A proline, the first of two in a row, sits in a loop of the VirK protein and offers a partner its nonpolar ring. Nearby lie a second loop bearing asparagine and aspartate, a third bearing arginine, glycine and another proline, and several hydrophobic side chains on strands. This surface is the target for a 112-residue nanobody. The structures and the effects on binding are all computational predictions, not yet tested by experiment.

Target sequence: MPRLAPAALVATLFCTCALPAWASASLNTRAQVLAALKAGDDVSLSTDLSRCTPEQGTPPSQTRGGRHIDAYRITEDGTAAFSGSHFTVANDGKPIQQFMRYQLGADGSVRFTTYMYDLPGLQQRGPMLAYQCAINQGIRFHAD

Starting nanobody: EVQLVESGGGLVQAGGSLRLSCVASGISIKDNEIAWYRQPPGNERDWVATINKDKIYYADSVKGRFTVSRDNAKNTLYLQMNSLEPEDTATYYCWDMDWLIWGQGTLVTVSS

Predicted complex (target, then binder):
Amino acid sequence: MPRLAPAALVATLFCTCALPAWASASLNTRAQVLAALKAGDDVSLSTDLSRCTPEQGTPPSQTRGGRHIDAYRITEDGTAAFSGSHFTVANDGKPIQQFMRYQLGADGSVRFTTYMYDLPGLQQRGPMLAYQCAINQGIRFHAD
Amino acid sequence: EVQLVESGGGLVQAGGSLRLSCVASGISIKDNEIAWYRQPPGNERDWVATINKDKIYYADSVKGRFTVSRDNAKNTLYLQMNSLEPEDTATYYCWDMDWLIWGQGTLVTVSS
């Protein structure tokens, strides 16, 4: 009565348990991004604004960055919207709040907008900046 | 005190030329990302041109007519405006992206 089933079951579970590995997977379409978010996966993005198109009234930028997506919503027109903020200190030593807003459209476009505000009164500091990006065109998404 | 001061604005006829200056004090602008913006009467500020180190960018509406230059010895940014049009009427501002500060502005009026 030697059963290979316990060893095979252990080997099967063994294969699934051998990789709690932190693996980053590229998300290359809106559907993949939304599926990962809806599944509760850890989704992050990286930004390279040199690969985006500045909107009218916005200068080109070489800025690179990245963030985790902590929360999202789907708006009435089907846009997946998510945002972040950065509380920091400007070079003049004054505290500022920067907001970043991402709008992922049905076509895989991503509108990136950013605002900076003085504290504590939230007076806008500098212009609003807006860039037309897309999945793998200035913004990349990853599931971890 | 850190500040940017624009000068050189005035009244000019269409087709004319004008050179704006932006003098920085309290900071060096040598390697900074500094831009010219303009605010037409009753409108929001629009980007005109940017210098970032040795790269210079222009808005499509001013390409070929406006030129940005920087004089590090004078800590001054220039905007040479040629072939001016009535649509170029605006208050012109310096913006330093590294320091997140505006100048006070200089008014340019282009008459037809």

Residues are numbered sequentially along each chain, without an antibody numbering scheme, and edits are always in the binder. At the start, the binder's framework Trp47 lies across the target's Gly57, Thr58, Pro59 and Pro60. Its Tyr37, Trp95 and Trp102 gather around the target's Pro127, while its CDR3 loop reaches Asn91, Asp92, Met116 and Arg125.

The first candidate is Tyr57His/Leu100Ser. Tyr57, in CDR2, rests on the target's Pro60; Leu100, in CDR3, lies against the target's Met116 and Arg125 and hydrogen-bonds to that arginine through its backbone. The modelled interaction gets weaker, and no reliable pose emerges. Both replacements are smaller and more polar, so lost hydrophobic contact is a plausible cause. The starting design stays.

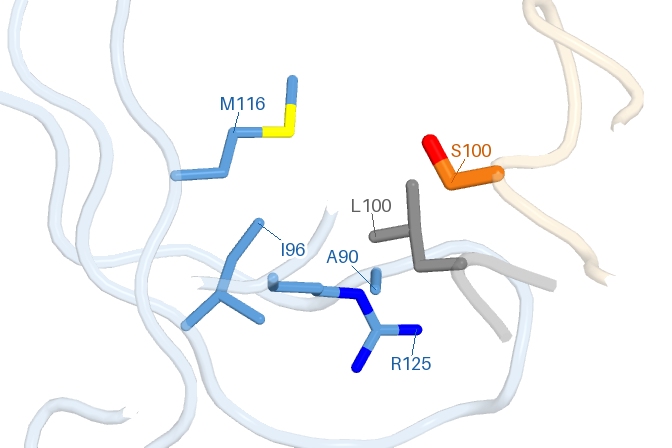
Leu100Ser beside the target's Ile96, Met116 and Arg125, with the old side chain gray, the new one orange and target residues blue. Each close-up shows one of several predicted models, with close polar atoms joined by dashes; the text counts only contacts that most of the models share.

Thr50Ile/Trp99Ala changes a CDR2 threonine that grazes the target's Pro59 and a CDR3 tryptophan that covers its Asn91 and Asp92, with a backbone hydrogen bond to Arg125. The modelled interaction becomes much stronger, making this the best design so far. Ile50 sits against Pro59, and Ala99 meets Asn91 in a hydrogen bond between the two backbones, while the binder's Asp98 loses its bond to that residue. The binder's Val2 and Ile27 also reach Asn91, and its Tyr57 bonds to Gln62. Better cover for the proline and a closer CDR3 approach may both contribute.

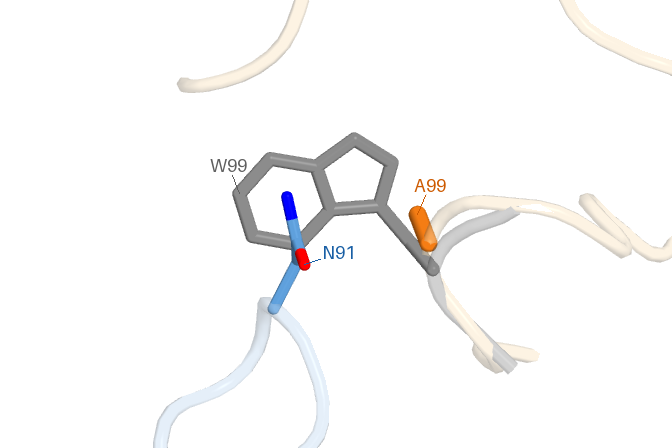
Trp99Ala at the target's Asn91, with the old binder laid onto the new pose.

Ile27Thr/Ile101Gln replaces two isoleucines, one in CDR1 touching the target's Asn91 and one in CDR3 touching its Asp92. Against the best design so far, the predicted interaction weakens. Thr27 makes no lasting contact, and Gln101 only brushes Asp92 and Arg125. Even this polar loop may be better served by close nonpolar packing.

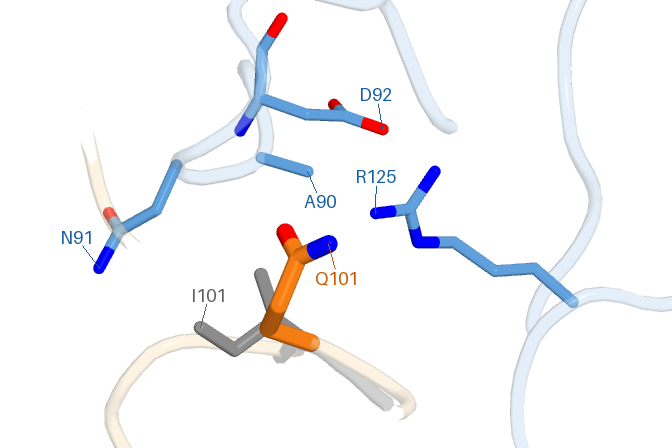
Ile101Gln near the target's Asn91, Asp92 and Arg125.

In Leu100Arg/Ile101Thr, the leucine being replaced now nestles among the target's Ala90, Ile96 and Met116, and the isoleucine lies on its Asp92. A weaker modelled interaction results. Arg100 lies along Met116, Arg125 and Leu129, and Thr101 scarcely reaches the target. The binder's Asn32 and Glu33 gain hydrogen bonds, but the backbone bonds at positions 99 and 100 disappear. A positive charge probably suits a hydrophobic patch beside another arginine poorly.

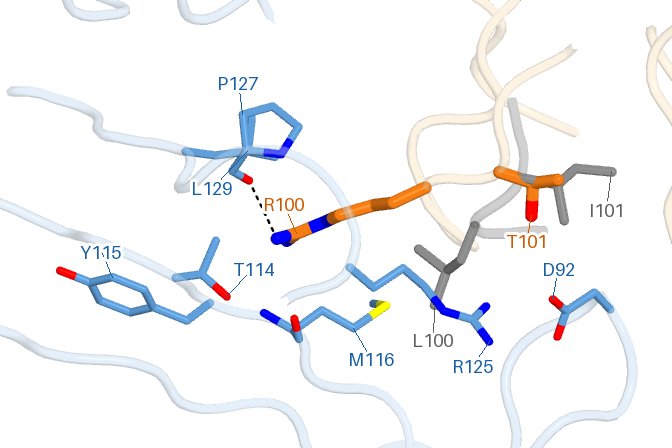
Leu100Arg/Ile101Thr near the target's Asp92, Met116, Arg125 and Leu129, with the old binder laid onto the new pose.

Asn52Asp/Ala99Trp alters a CDR2 asparagine that contacts the target's Gln62 and restores tryptophan where alanine pairs with its Asn91. The modelled interaction is far weaker, with no dependable pose. The large ring may obstruct the backbone pairing, although the new charge at position 52 could also be responsible.

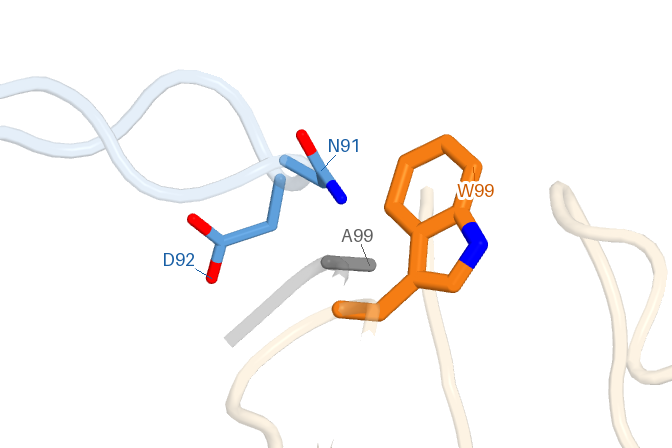
Ala99Trp beside the target's Asn91 and Asp92.

Asp98Glu/Ala99Gly lengthens a CDR3 aspartate that just reaches the target's Asn91 and removes the methyl group of the alanine bonded to it. The predicted interaction weakens sharply. Gly99 keeps the backbone bond but loses the packing, Glu98 finds no stable partner, and the binder's Leu100 leaves Ala90. The hydrogen bond alone seems insufficient, perhaps because glycine also loosens the loop.

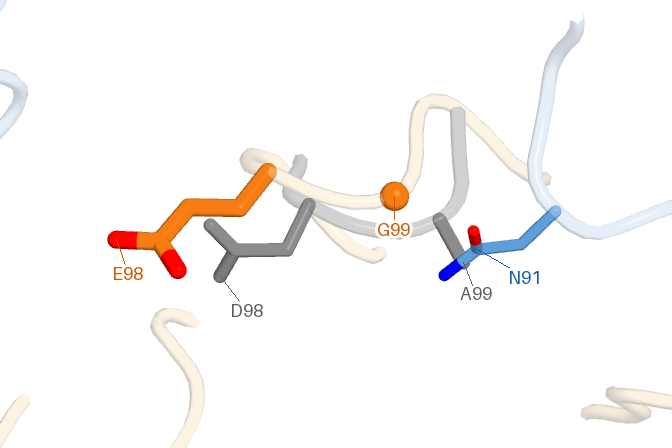
Asp98Glu/Ala99Gly next to the target's Asn91.

Ile50Phe puts an aromatic ring in place of the isoleucine resting on the target's Pro59. This single edit makes the modelled interaction much weaker and leaves the pose uncertain. Aromatic rings often stack well on proline, but here, with the binder's Trp47 already on the same proline, there is probably too little room.

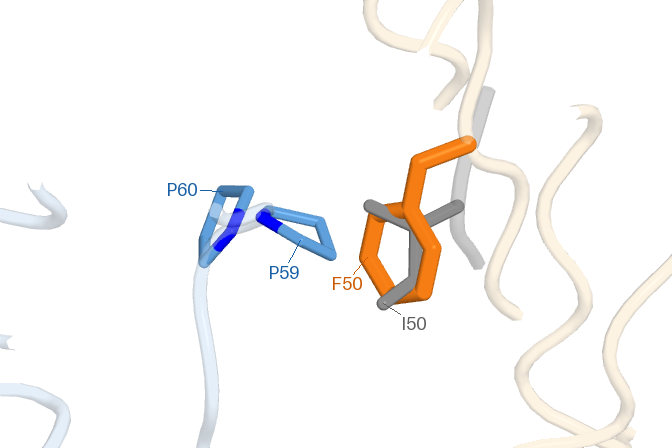
Ile50Phe beside the target's Pro59 and Pro60.

Ala99Ser/Ile101Phe edits the residues facing the target's Asn91 and Asp92, respectively. The modelled interaction loses a great deal of strength, and no convincing pose is found. Serine adds a hydroxyl that needs a partner and phenylalanine adds bulk; either might unsettle CDR3.

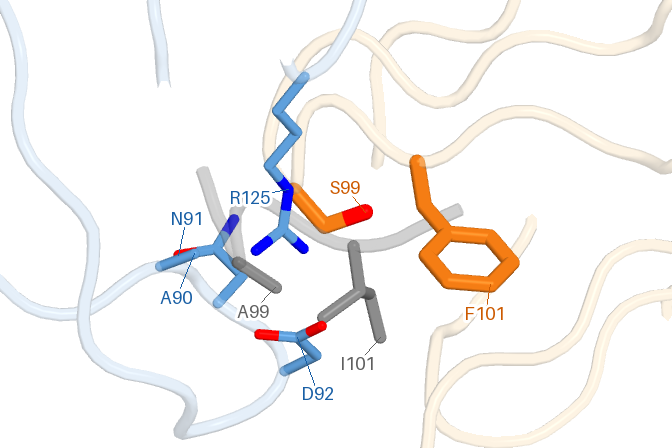
Ala99Ser/Ile101Phe near the target's Ala90, Asn91, Asp92 and Arg125.

With Tyr57Phe/Leu100Phe, the tyrosine that lies on the target's Pro60 and bonds to its Gln62 loses its hydroxyl, and the leucine among Ala90, Ile96 and Met116 becomes aromatic. The predicted interaction is much weaker, and the binder has no well-defined placement. Phe57 cannot make the tyrosine's hydrogen bond, and a rigid ring may not fit the leucine's space.

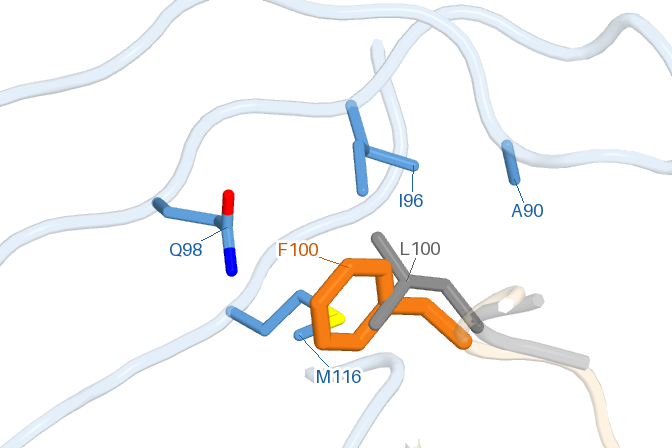
Leu100Phe among the target's Ala90, Ile96, Gln98 and Met116, with the variant laid onto the earlier design's pose.

Asp98Lys reverses the charge of a residue in only faint contact with the target's Asn91. The modelled interaction gets weaker. Lys98 touches Asn91 just as lightly, so the contacts do not explain the difference.

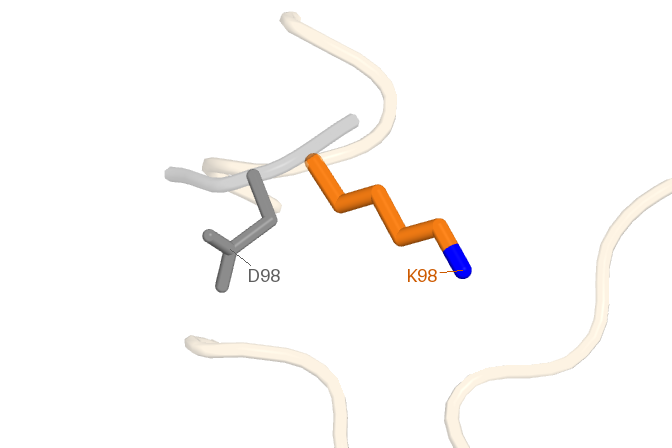
Asp98Lys, with no target residue close enough to be drawn.

Asn52Arg places a long, charged side chain where asparagine meets the target's Gln62. The result is a far weaker modelled interaction. Arg52 bonds to the backbone of Pro60 and lies against Ser61, but the binder's Val2 and Ile27 lose Asn91, and Ala99 loses its backbone bond there. Accommodating arginine at one side of the site apparently disturbs the other.

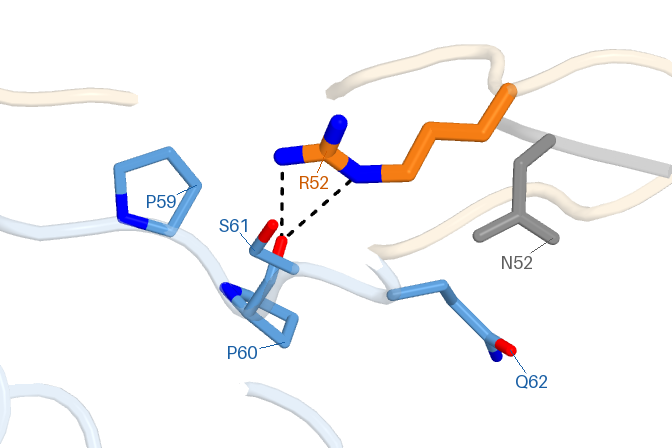
Asn52Arg along the target's Pro59, Pro60, Ser61 and Gln62.

Leu100Phe/Ile101Ala enlarges the residue facing the target's Ala90, Ile96 and Met116 while shrinking the one on its Asp92. The predicted interaction drops steeply in strength, without a trustworthy pose. Both candidates carrying Phe100 have fared this way, which casts suspicion on the ring, though each has a second edit.

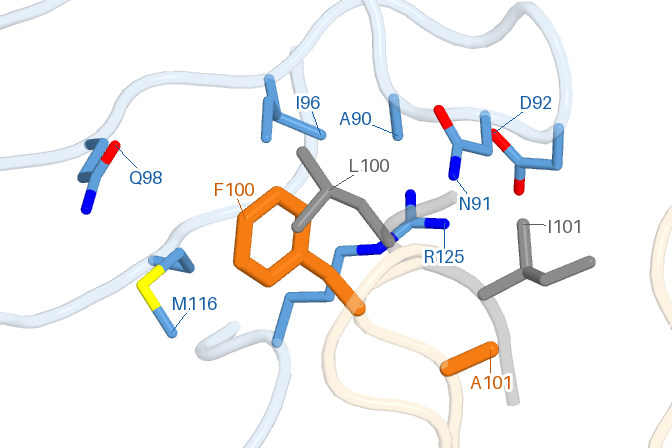
Leu100Phe/Ile101Ala near the target's Asp92, Ile96, Met116 and Arg125.

Glu33Ala/Ala99Phe trims a CDR1 glutamate that skims the target's Pro60 and Thr63 and enlarges the alanine at its Asn91. The modelled interaction is much weaker, and the pose is unresolved. Crowding at position 99 would fit the earlier tryptophan results, but the missing glutamate may matter too.

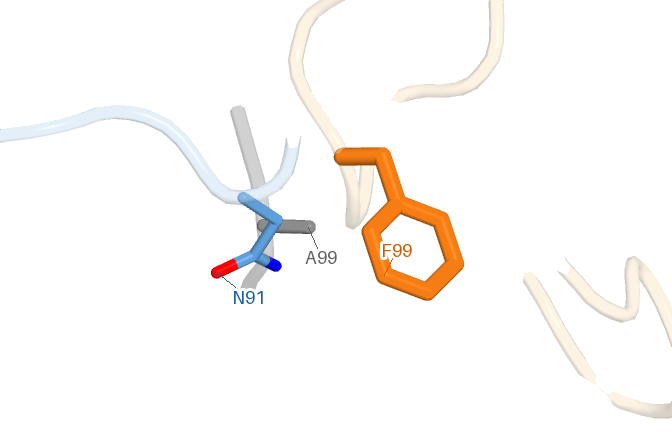
Ala99Phe at the target's Asn91.

Asn52Leu swaps the asparagine against the target's Gln62 for a nonpolar residue of similar size. The modelled interaction strengthens, and this becomes the best design so far. Leu52 spans Pro60, Ser61 and Gln62, although the binder's Tyr57 loses its bond to Gln62 and Ile27 slips from Asn91. Leucine probably covers more of the loop without the length or charge of arginine.

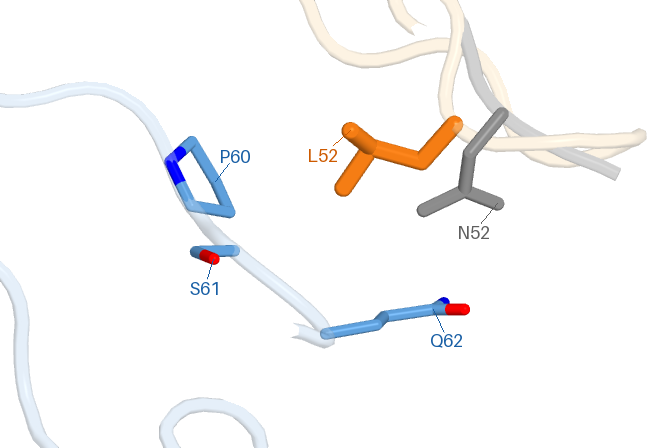
Asn52Leu against the target's Pro60, Ser61 and Gln62.

Asn32Asp/Met97Phe changes a CDR1 residue and a CDR3 residue, neither in steady contact with the target. The predicted interaction grows stronger, and both edits are carried forward. Phe97 bridges the target's Pro59 and Leu129, Asp32 stays out of contact, and the binder's Glu33 gains a bond to the backbone of Gln62. The ring's new hydrophobic contacts are the likelier explanation, though neither edit is tried alone.

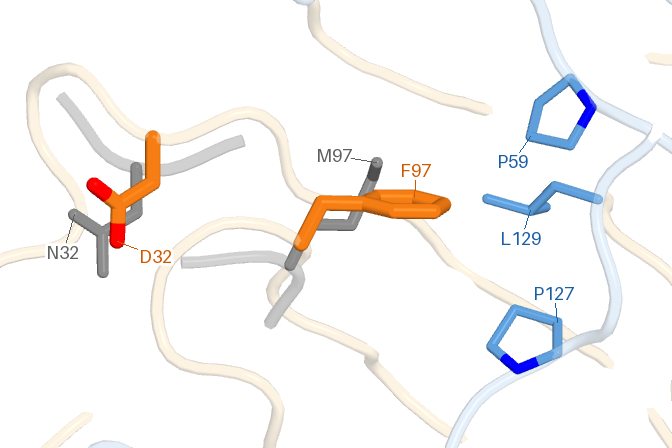
Asn32Asp/Met97Phe with the target's Pro59, Pro127 and Leu129.

Ala99Tyr changes only the alanine paired with the target's Asn91. Compared with the best design so far, the modelled interaction is weaker. Tyr99 still touches Asn91, but the backbone bond is gone, as are the binder's contacts from Val2 to Asn91, Glu33 to Gln62 and Trp95 to Met116. This isolated edit supports the inference that a large ring holds the backbones apart.

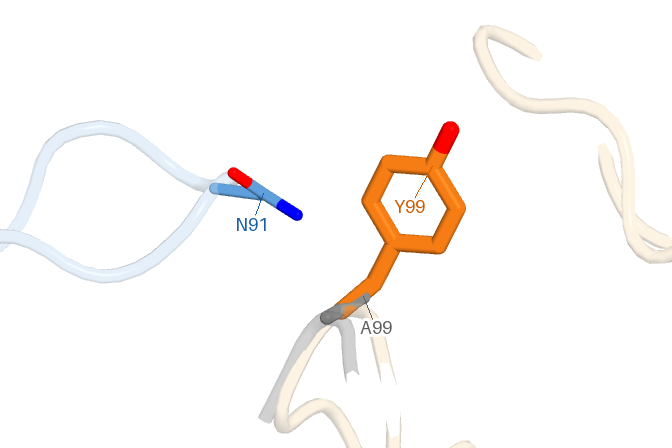
Ala99Tyr beside the target's Asn91.

Phe97Trp/Leu100Glu enlarges the ring between the target's Pro59 and Leu129 and charges the residue lying on its Ile96 and Met116. The modelled interaction weakens greatly. Trp97 trades Pro59 for Pro127, while Glu100 keeps the leucine's contacts and adds a hydrogen bond to the target's Gln98. That bond may not repay the cost of burying a carboxylate, and the loss of proline cover may add to the penalty.

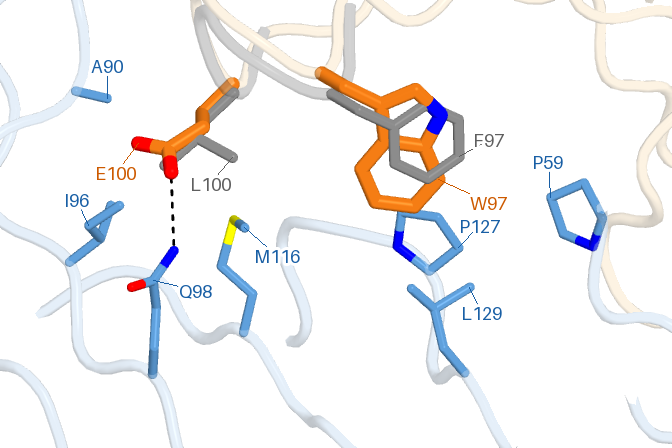
Phe97Trp/Leu100Glu among the target's Pro59, Ile96, Gln98, Met116, Pro127 and Leu129.

Ile50Val/Leu100Val shortens the side chain on the target's Pro59 and the one on its Ile96 and Met116. The predicted interaction turns out far weaker. Val50 still touches Pro59, but Val100 no longer reaches Ile96, and the binder's Leu52 leaves Pro60. New hydrogen bonds from its Asp32 and Asp98 to Asn91 do not compensate. Valine probably leaves one or both spaces underfilled.

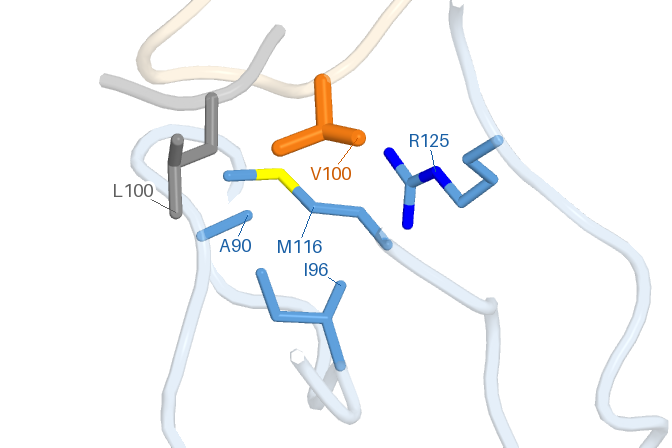
Leu100Val near the target's Ala90, Ile96, Met116 and Arg125.

The best design overall therefore carries Asn32Asp/Thr50Ile/Asn52Leu/Met97Phe/Trp99Ala. Its modelled interaction is far stronger than that of the starting nanobody, and its interface is predicted with confidence.

Final nanobody: EVQLVESGGGLVQAGGSLRLSCVASGISIKDDEIAWYRQPPGNERDWVAIILKDKIYYADSVKGRFTVSRDNAKNTLYLQMNSLEPEDTATYYCWDFDALIWGQGTLVTVSS

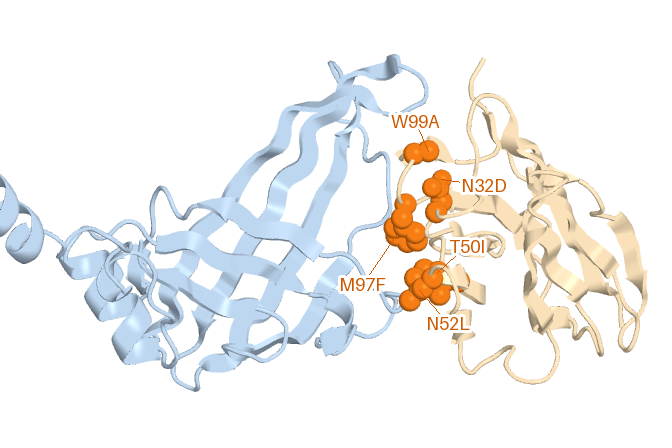
The whole final complex, with the target pale blue, the binder pale orange and the side chains that differ from the start as orange spheres.

For this target, the predictions favor closely fitted nonpolar cover over the proline pair. The binder supplies it with Trp47 and Tyr57, isoleucine at 50, leucine at 52, and phenylalanine at 97 reaching from the target's Pro59 to Leu129. The binder's Tyr37, Trp95 and Trp102, never edited, surround the target's Pro127. In CDR3, the predictions favor alanine at 99 for backbone pairing with the target's Asn91, leucine at 100 for its Ile96 and Met116, and isoleucine at 101 against its Asp92, although the alternatives at 100 and 101 all come with a second edit.

They disfavor aromatic bulk at binder positions 50 and 99, arginine at 52 and lysine at 98. On the less direct evidence of paired edits, they also disfavor glycine or serine at 99 and a charged, aromatic or shorter residue at 100. Extra hydrogen bonds are not expected to help when they come at the expense of this packing.